Mutating a nanobody against a Bacteroidales RHS repeat protein

The target is an RHS repeat protein from Bacteroidales, possibly a single domain of it: MDRLVKVTDTEGNVTTSVYDMGDRRTEVNHPASGITTFTYDALGNVITKQTANLKKEGKTINYEYDYGRLAAINYPDHPENNVKYHYGGINSSYNRIGRLMLREDGSGAIEYYYGKMGEVLKTVRTLIVPNQAVATYITQWKYDSHNRLLEMIYPDEEKVTYGYNLGGR

The starting nanobody, numbered sequentially rather than by an antibody scheme: QVQLVESGGGLVQAGDSLRLSCAASGRTDRILILGWFRQAPGKERERVASIQLRIDYTDYADSVKGRFTISRDNAKRTLYLQMNTLKPEDTAVYYCAAFLFGGEPYWGQGTQVTVSS

Structure prediction before any mutation:
Amino acid sequence: MDRLVKVTDTEGNVTTSVYDMGDRRTEVNHPASGITTFTYDALGNVITKQTANLKKEGKTINYEYDYGRLAAINYPDHPENNVKYHYGGINSSYNRIGRLMLREDGSGAIEYYYGKMGEVLKTVRTLIVPNQAVATYITQWKYDSHNRLLEMIYPDEEKVTYGYNLGGR
Amino acid sequence: QVQLVESGGGLVQAGDSLRLSCAASGRTDRILILGWFRQAPGKERERVASIQLRIDYTDYADSVKGRFTISRDNAKRTLYLQMNTLKPEDTAVYYCAAFLFGGEPYWGQGTQVTVSS
Repeated sequence: MDRLVKVTDTEGNVTTSVYDMGDRRTEVNHPASGITTFTYDALGNVITKQTANLKKEGKTINYEYDYGRLAAINYPDHPENNVKYHYGGINSSYNRIGRLMLREDGSGAIEYYYGKMGEVLKTVRTLIVPNQAVATYITQWKYDSHNRLLEMIYPDEEKVTYGYNLGGR
Repeated sequence: QVQLVESGGGLVQAGDSLRLSCAASGRTDRILILGWFRQAPGKERERVASIQLRIDYTDYADSVKGRFTISRDNAKRTLYLQMNTLKPEDTAVYYCAAFLFGGEPYWGQGTQVTVSS
């Protein structure tokens, strides 16, 4: 029932892929990296990825979802690369309801603040630095009445102002 | 606001073990990193071990790898440092620290660890 596809590059390297009945790729066999497999939930979202190296260890990269939105990526051998996504719930401020509120990985985190139209007004980047607590960088954006970028304010408070015209000028 | 209270320090012999505890209270939902730092007399404060909470990533100073273990109990809001095979050079005031998203760090009052020969 599965469908096999072969693709040959200009160097003659053959990559094979296996697709299930729902046209979801369950396997890729690449000459350089070997076999990678994927599993999916009932909605078609990838939930595991297993490289050839991970298979030797009996481990998978795992994907978690929150209301159909990607919420976590867990790397079993490199947890410093784990990613966490948090979305604004019903009690969220700063127009975050239903939107990405916070992204965290091993380098730190980014927190998002939105305007009423869903435009990003501010990010607060918290970076983890060696032998230090954290470093915080704030970037802000302002928009004109047509929701086009008007001004960007960098962490060092330098402003870049944008002008727009009609047509291809 | 976060409050941090360390306990478990003391005087021990080289080769002994100690377990430090840090109770966290207050607004803990915004903590990015919980960690243990230490400061010996006349030296700069240094990171001993840390946990980046949401991605569950731990990191250790080279000088303590294999001897110290950081862990936590989320239900008790408590951070631990298990210190095995203690050496005189581990003598320091040990601090618990919380580093928050977009905010200033919070520090405990410190607990003295003294390792005699």

Every structure and binding outcome described here comes from computation, not from experiment.

The first design makes the mutation Arg30→Lys in CDR1 and ranks lower than the starting sequence. Arg30 forms a salt bridge with the target's Glu111, whereas the lysine variant has no reliable binding pose. Lysine keeps the positive charge, so charge alone does not explain the drop. The starting nanobody remains the parent sequence, the best so far and the basis for the next mutation.

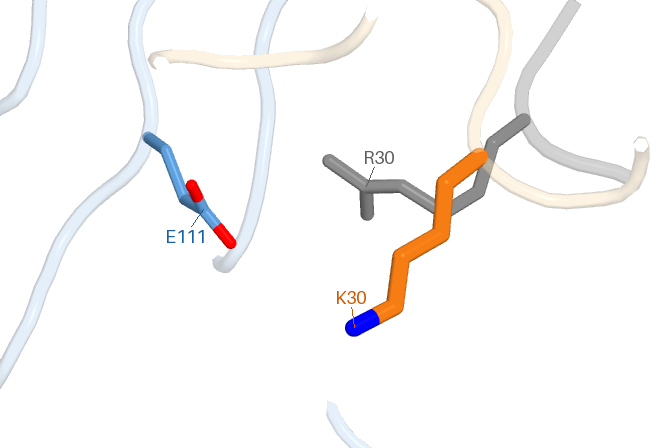
Arg30→Lys beside target Glu111, with the old side chain in gray, the new one in orange and the target in blue. Here and below, any dashes link polar atoms that lie close in one sampled model; the description keeps to bonds found in a majority of the models.

Arg54→Thr, in CDR2, leaves predicted affinity about the same. Arginine rests against the target's Glu104, and threonine keeps that contact while adding a hydrogen bond. The binder's Arg47, Ser50 and Phe99 gain contact with target Gln132, but Glu104 loses its packing with binder Leu32 and its hydrogen bond with binder Gln52. Gains and losses may cancel, and the mutation is not kept.

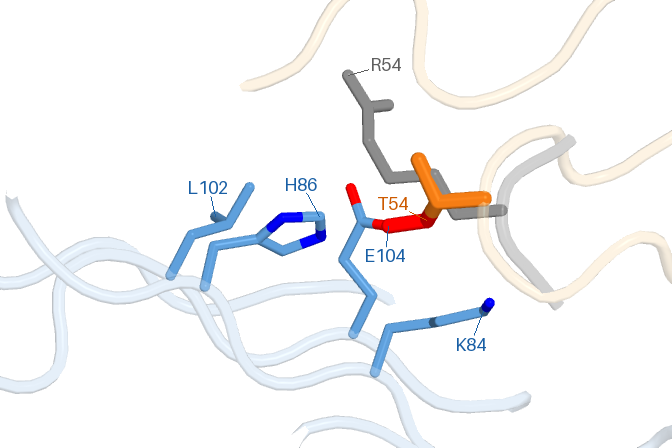
Arg54→Thr with target Lys84, His86, Leu102 and Glu104.

With Gly102→Gln in CDR3, the modelled interface deteriorates sharply. The glycine backbone hydrogen-bonds to the target's Thr126, and the variant cannot be placed with confidence. Lacking a side chain, glycine permits close approaches and unusual backbone angles, either of which this loop may need.

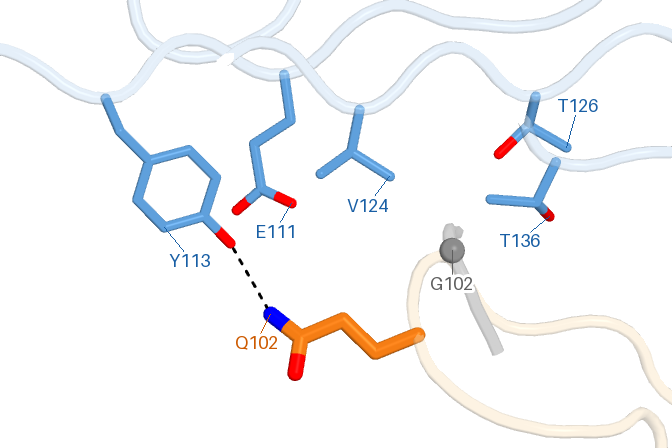
Gly102→Gln with target Glu111, Tyr113, Val124, Thr126 and Thr136.

Next door, Gly103→Tyr gives a much poorer predicted binder. Gly103 only grazes the target's Thr136, yet no convincing complex emerges with tyrosine. With so little direct contact to lose, the bulky ring may instead disturb the shape of CDR3.

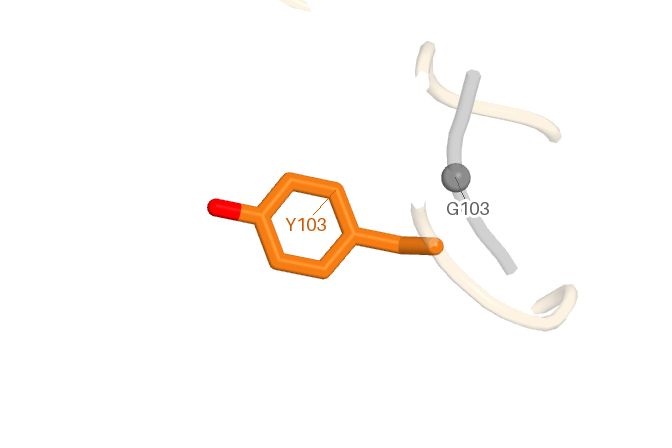
Gly103→Tyr, with no target residue near enough to draw.

The Arg54→Asp design is predicted to bind far more weakly. It yields no dependable pose, but the parent's Arg54 lies against the target's Glu104, where an aspartate would bring two negative charges together. Repulsion is a plausible cause, since neutral threonine is tolerated here despite also being short.

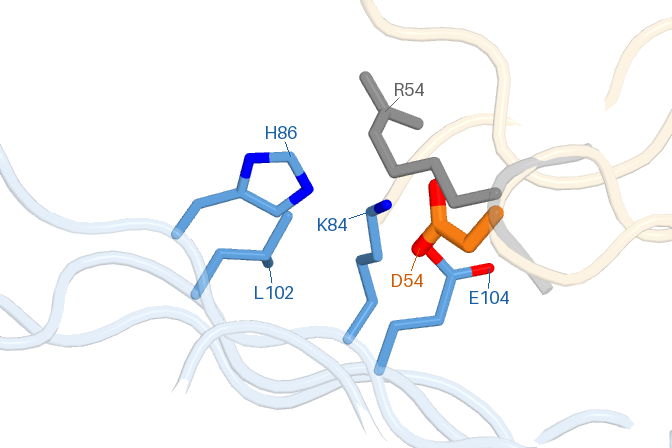
Arg54→Asp laid onto the parent's pose, with target Lys84, His86, Leu102 and Glu104.

Gln52→His, also in CDR2, ranks far lower. Glutamine hydrogen-bonds to the target's Glu104 and to the backbone of Asp105, while packing against Glu104 and Ile128. The histidine variant's placement is uncertain. Its rigid ring probably cannot reproduce the reach and bonding geometry of the flexible amide side chain.

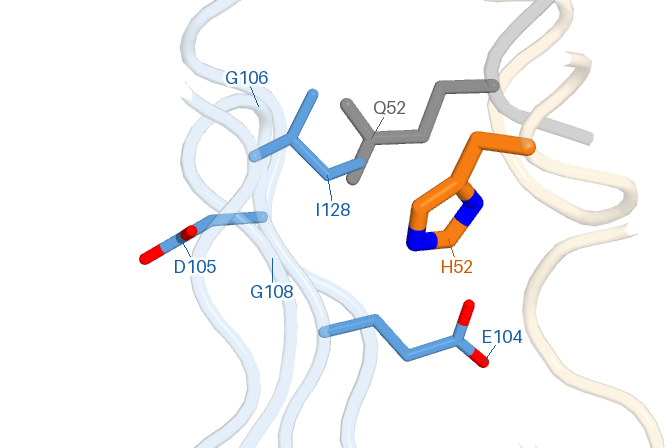
Gln52→His with target Glu104, Asp105, Gly106, Gly108 and Ile128.

Predicted affinity decreases steeply with Gly102→Met. Where the parent has a backbone hydrogen bond to target Thr126, this variant finds no trustworthy pose. Nonpolar methionine fares much like polar glutamine, suggesting that the difficulty lies in space or loop geometry rather than polarity.

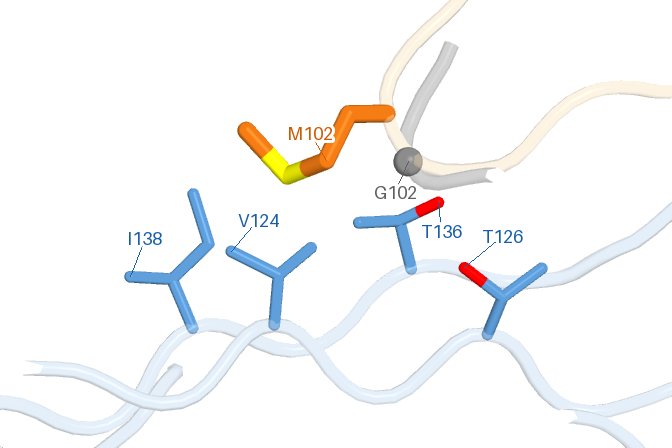
Gly102→Met laid onto the parent's pose, with target Val124, Thr126, Thr136 and Ile138.

Arg30→Asp reverses a charge in CDR1, and predicted affinity increases. The salt bridge to target Glu111 disappears, and aspartate makes no lasting contact of its own. The nanobody shifts, bringing its Leu32 against target Leu102, its framework Phe37 against target Val134 and its Gln52 against target Gly106. In exchange, target Glu104 loses the Leu32 contact and the Gln52 hydrogen bond, and binder Ile55 no longer packs against target Asn82. The benefit seems to come from the new pose and its hydrophobic pairings. This design becomes the parent sequence.

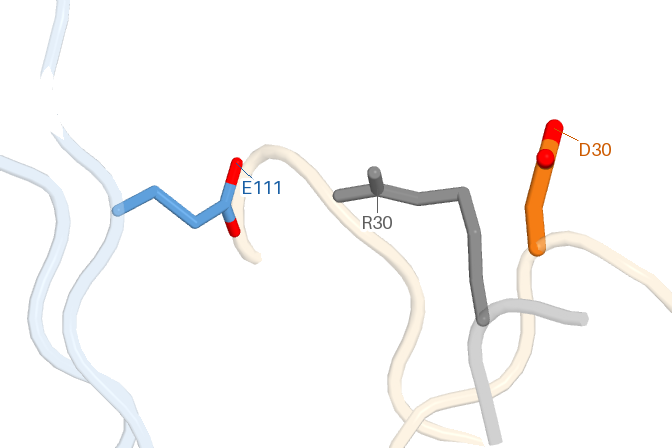
Arg30→Asp with target Glu111.

On the new parent, Leu100→Tyr in CDR3 makes a far poorer predicted binder. Leucine merely brushes the target's Glu111, and the tyrosine variant has no well-defined placement. The contacts do not explain so large a drop.

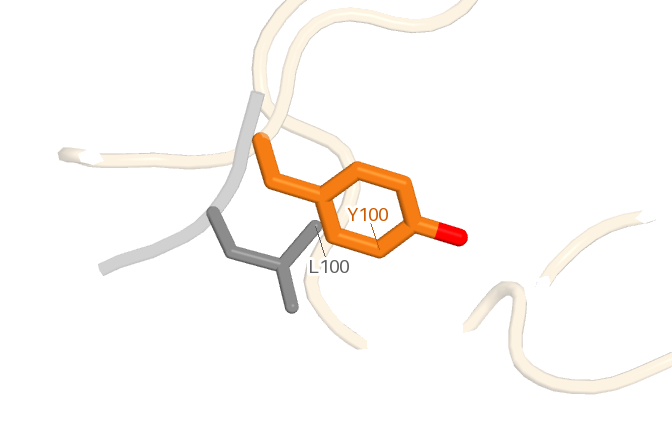
Leu100→Tyr, with no target residue close enough to show.

The CDR2 mutation Asp59→Val ranks lower. Aspartate has only marginal contact with the target's Ile128, and valine, though hydrophobic like that neighbour, forms no persistent contact at all. The cost may lie within the nanobody, but the contacts leave this unresolved.

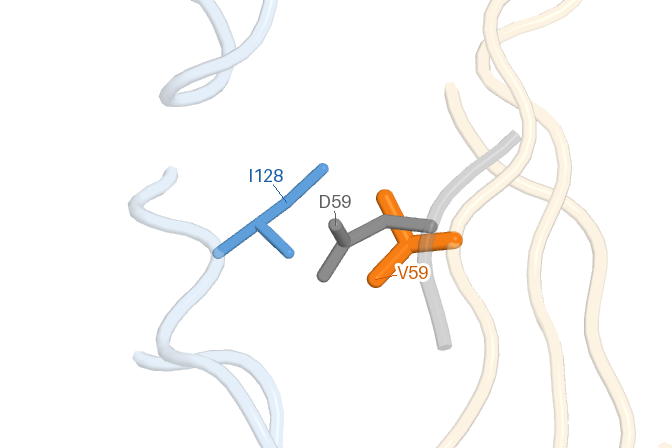
Asp59→Val with target Ile128.

With Phe101→Leu in CDR3, the modelled interface improves. Phenylalanine and leucine both rest against the target's Leu102 and Glu111, so no new partner accounts for the gain. The smaller, more flexible side chain may fit this patch more comfortably than a flat ring while staying hydrophobic. Leu101 joins Asp30 in the parent sequence.

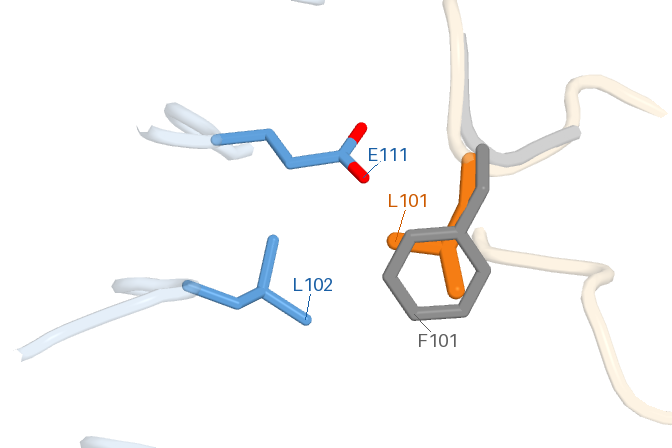
Phe101→Leu with target Leu102 and Glu111.

The Ile55→Tyr design, mutated in CDR2, is predicted to bind much more weakly. Isoleucine sits against the target's Lys84, Glu104 and Asp105, whereas tyrosine gives no credible pose. A large aromatic ring probably needs more room than these residues leave.

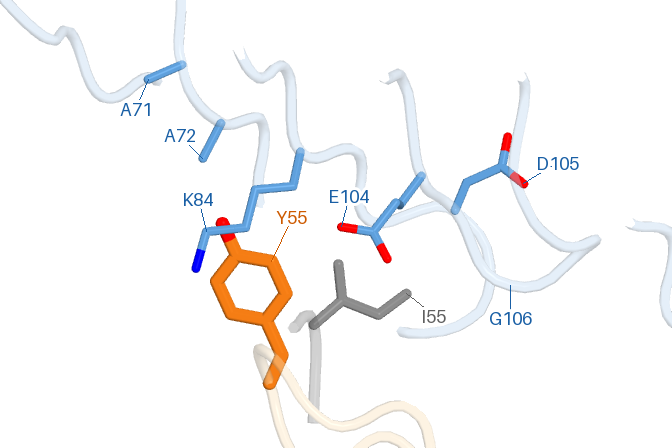
Ile55→Tyr laid onto the parent's pose, with target Ala71, Ala72, Lys84, Glu104, Asp105 and Gly106.

Back in CDR3, Gly102→Tyr ranks far lower. In the current parent, the glycine backbone hydrogen-bonds to target Glu111 rather than Thr126, and with tyrosine the complex cannot be modelled reliably. Even with a different partner, the position seems to have no room for a bulky side chain.

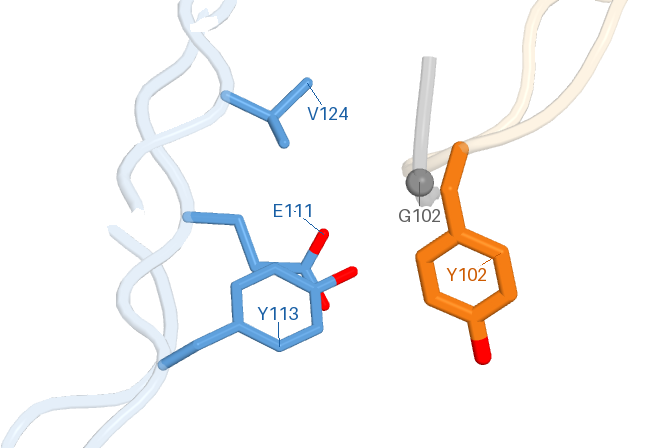
Gly102→Tyr with target Glu111, Tyr113 and Val124.

Gly102→Asp causes a large decrease in predicted affinity. The pose is uncertain, and aspartate would put a negative charge beside target Glu111, the glycine's hydrogen-bond partner. Repulsion may contribute, but polar, hydrophobic and aromatic replacements also fare badly, so the loss of glycine itself is the likelier common cause.

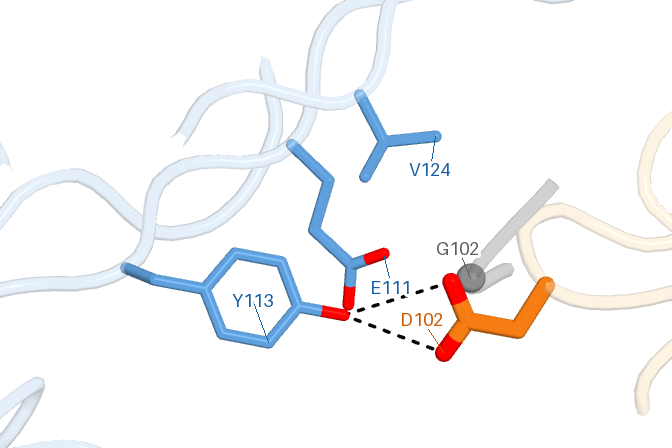
Gly102→Asp with target Glu111, Tyr113 and Val124.

Ile55→Leu produces a better predicted binder. Leucine meets the same target residues as isoleucine, namely Lys84, Glu104 and Asp105, while the binder's framework Arg47 gains a hydrogen bond between its backbone and that of target Gln132. Unlike tyrosine, leucine adds no bulk, and moving the branch point outward may let the nanobody settle more favorably. The parent sequence now carries Asp30, Leu55 and Leu101.

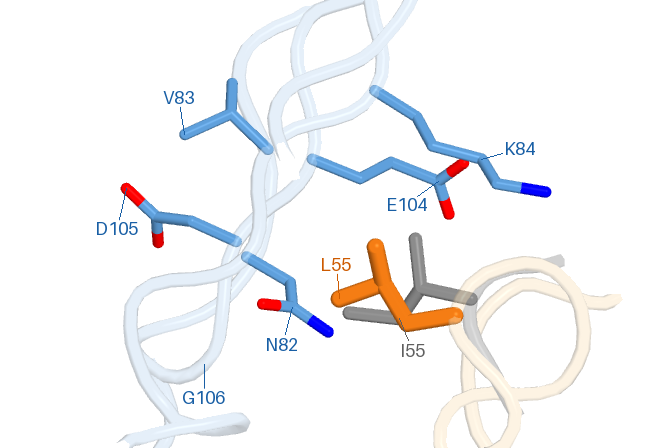
Ile55→Leu with target Asn82, Val83, Lys84, Glu104, Asp105 and Gly106.

Asp30→Arg returns the original residue to CDR1, and the modelled interface deteriorates. Aspartate has no lasting partner, whereas arginine re-forms the salt bridge with target Glu111, and the pose shifts. Binder Leu32 regains target Glu104 and Ile128, and binder Gln52 again hydrogen-bonds to Glu104. However, the binder's Leu32, Phe37 and Arg47 lose contact with the target's Leu102, Val134 and Ile128, respectively. The salt bridge appears to hold the nanobody in a less favorable orientation, so Asp30 stays.

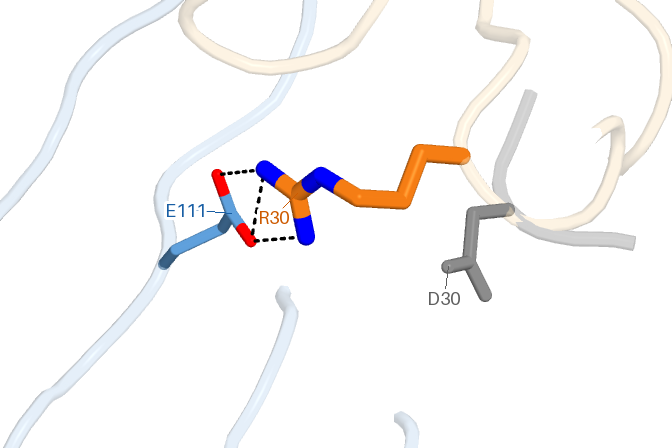
Asp30→Arg with target Glu111.

The best design combines Arg30→Asp, Ile55→Leu and Phe101→Leu. It ranks far higher than the starting nanobody, although its interface is predicted with only moderate confidence. Its sequence is: QVQLVESGGGLVQAGDSLRLSCAASGRTDDILILGWFRQAPGKERERVASIQLRLDYTDYADSVKGRFTISRDNAKRTLYLQMNTLKPEDTAVYYCAAFLLGGEPYWGQGTQVTVSS

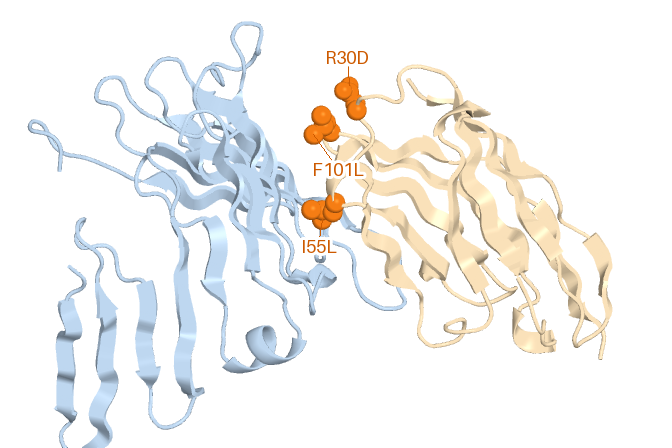
The whole final complex, with the target in pale blue, the nanobody in pale orange and the side chains that differ from the start as orange spheres.

Against this target, the predictions favor hydrophobic side chains spread over the exposed strands and neighbouring loops. The binder's Leu32 and Leu101 cover target Leu102, its Ile33 meets target Ile128, and its Phe37 and Phe99 meet target Val134. In CDR2, Leu55 lies against target Lys84, Glu104 and Asp105, and Tyr57 against target Pro79, Glu80 and Gly106. Shape appears to matter, since leucine is preferred over isoleucine at binder position 55 and over phenylalanine at 101.

Polar contacts complete the modelled interface. Binder Gln52 bonds to the backbone of target Asp105, the binder's Arg47 backbone to that of target Gln132, and the binder's Gly102 backbone to target Glu111. Binder Arg54 makes a salt bridge with target Glu104 and a backbone hydrogen bond to target Lys84, though threonine serves about as well in the starting sequence.

The predictions also favor keeping the binder's Gly102, Gly103 and Asp59, and avoiding histidine at 52, aspartate at 54 and tyrosine at 55 or 100. At binder position 30 they prefer aspartate to a positive charge, which suggests that a salt bridge is worth giving up when the rest of the interface fits better without it.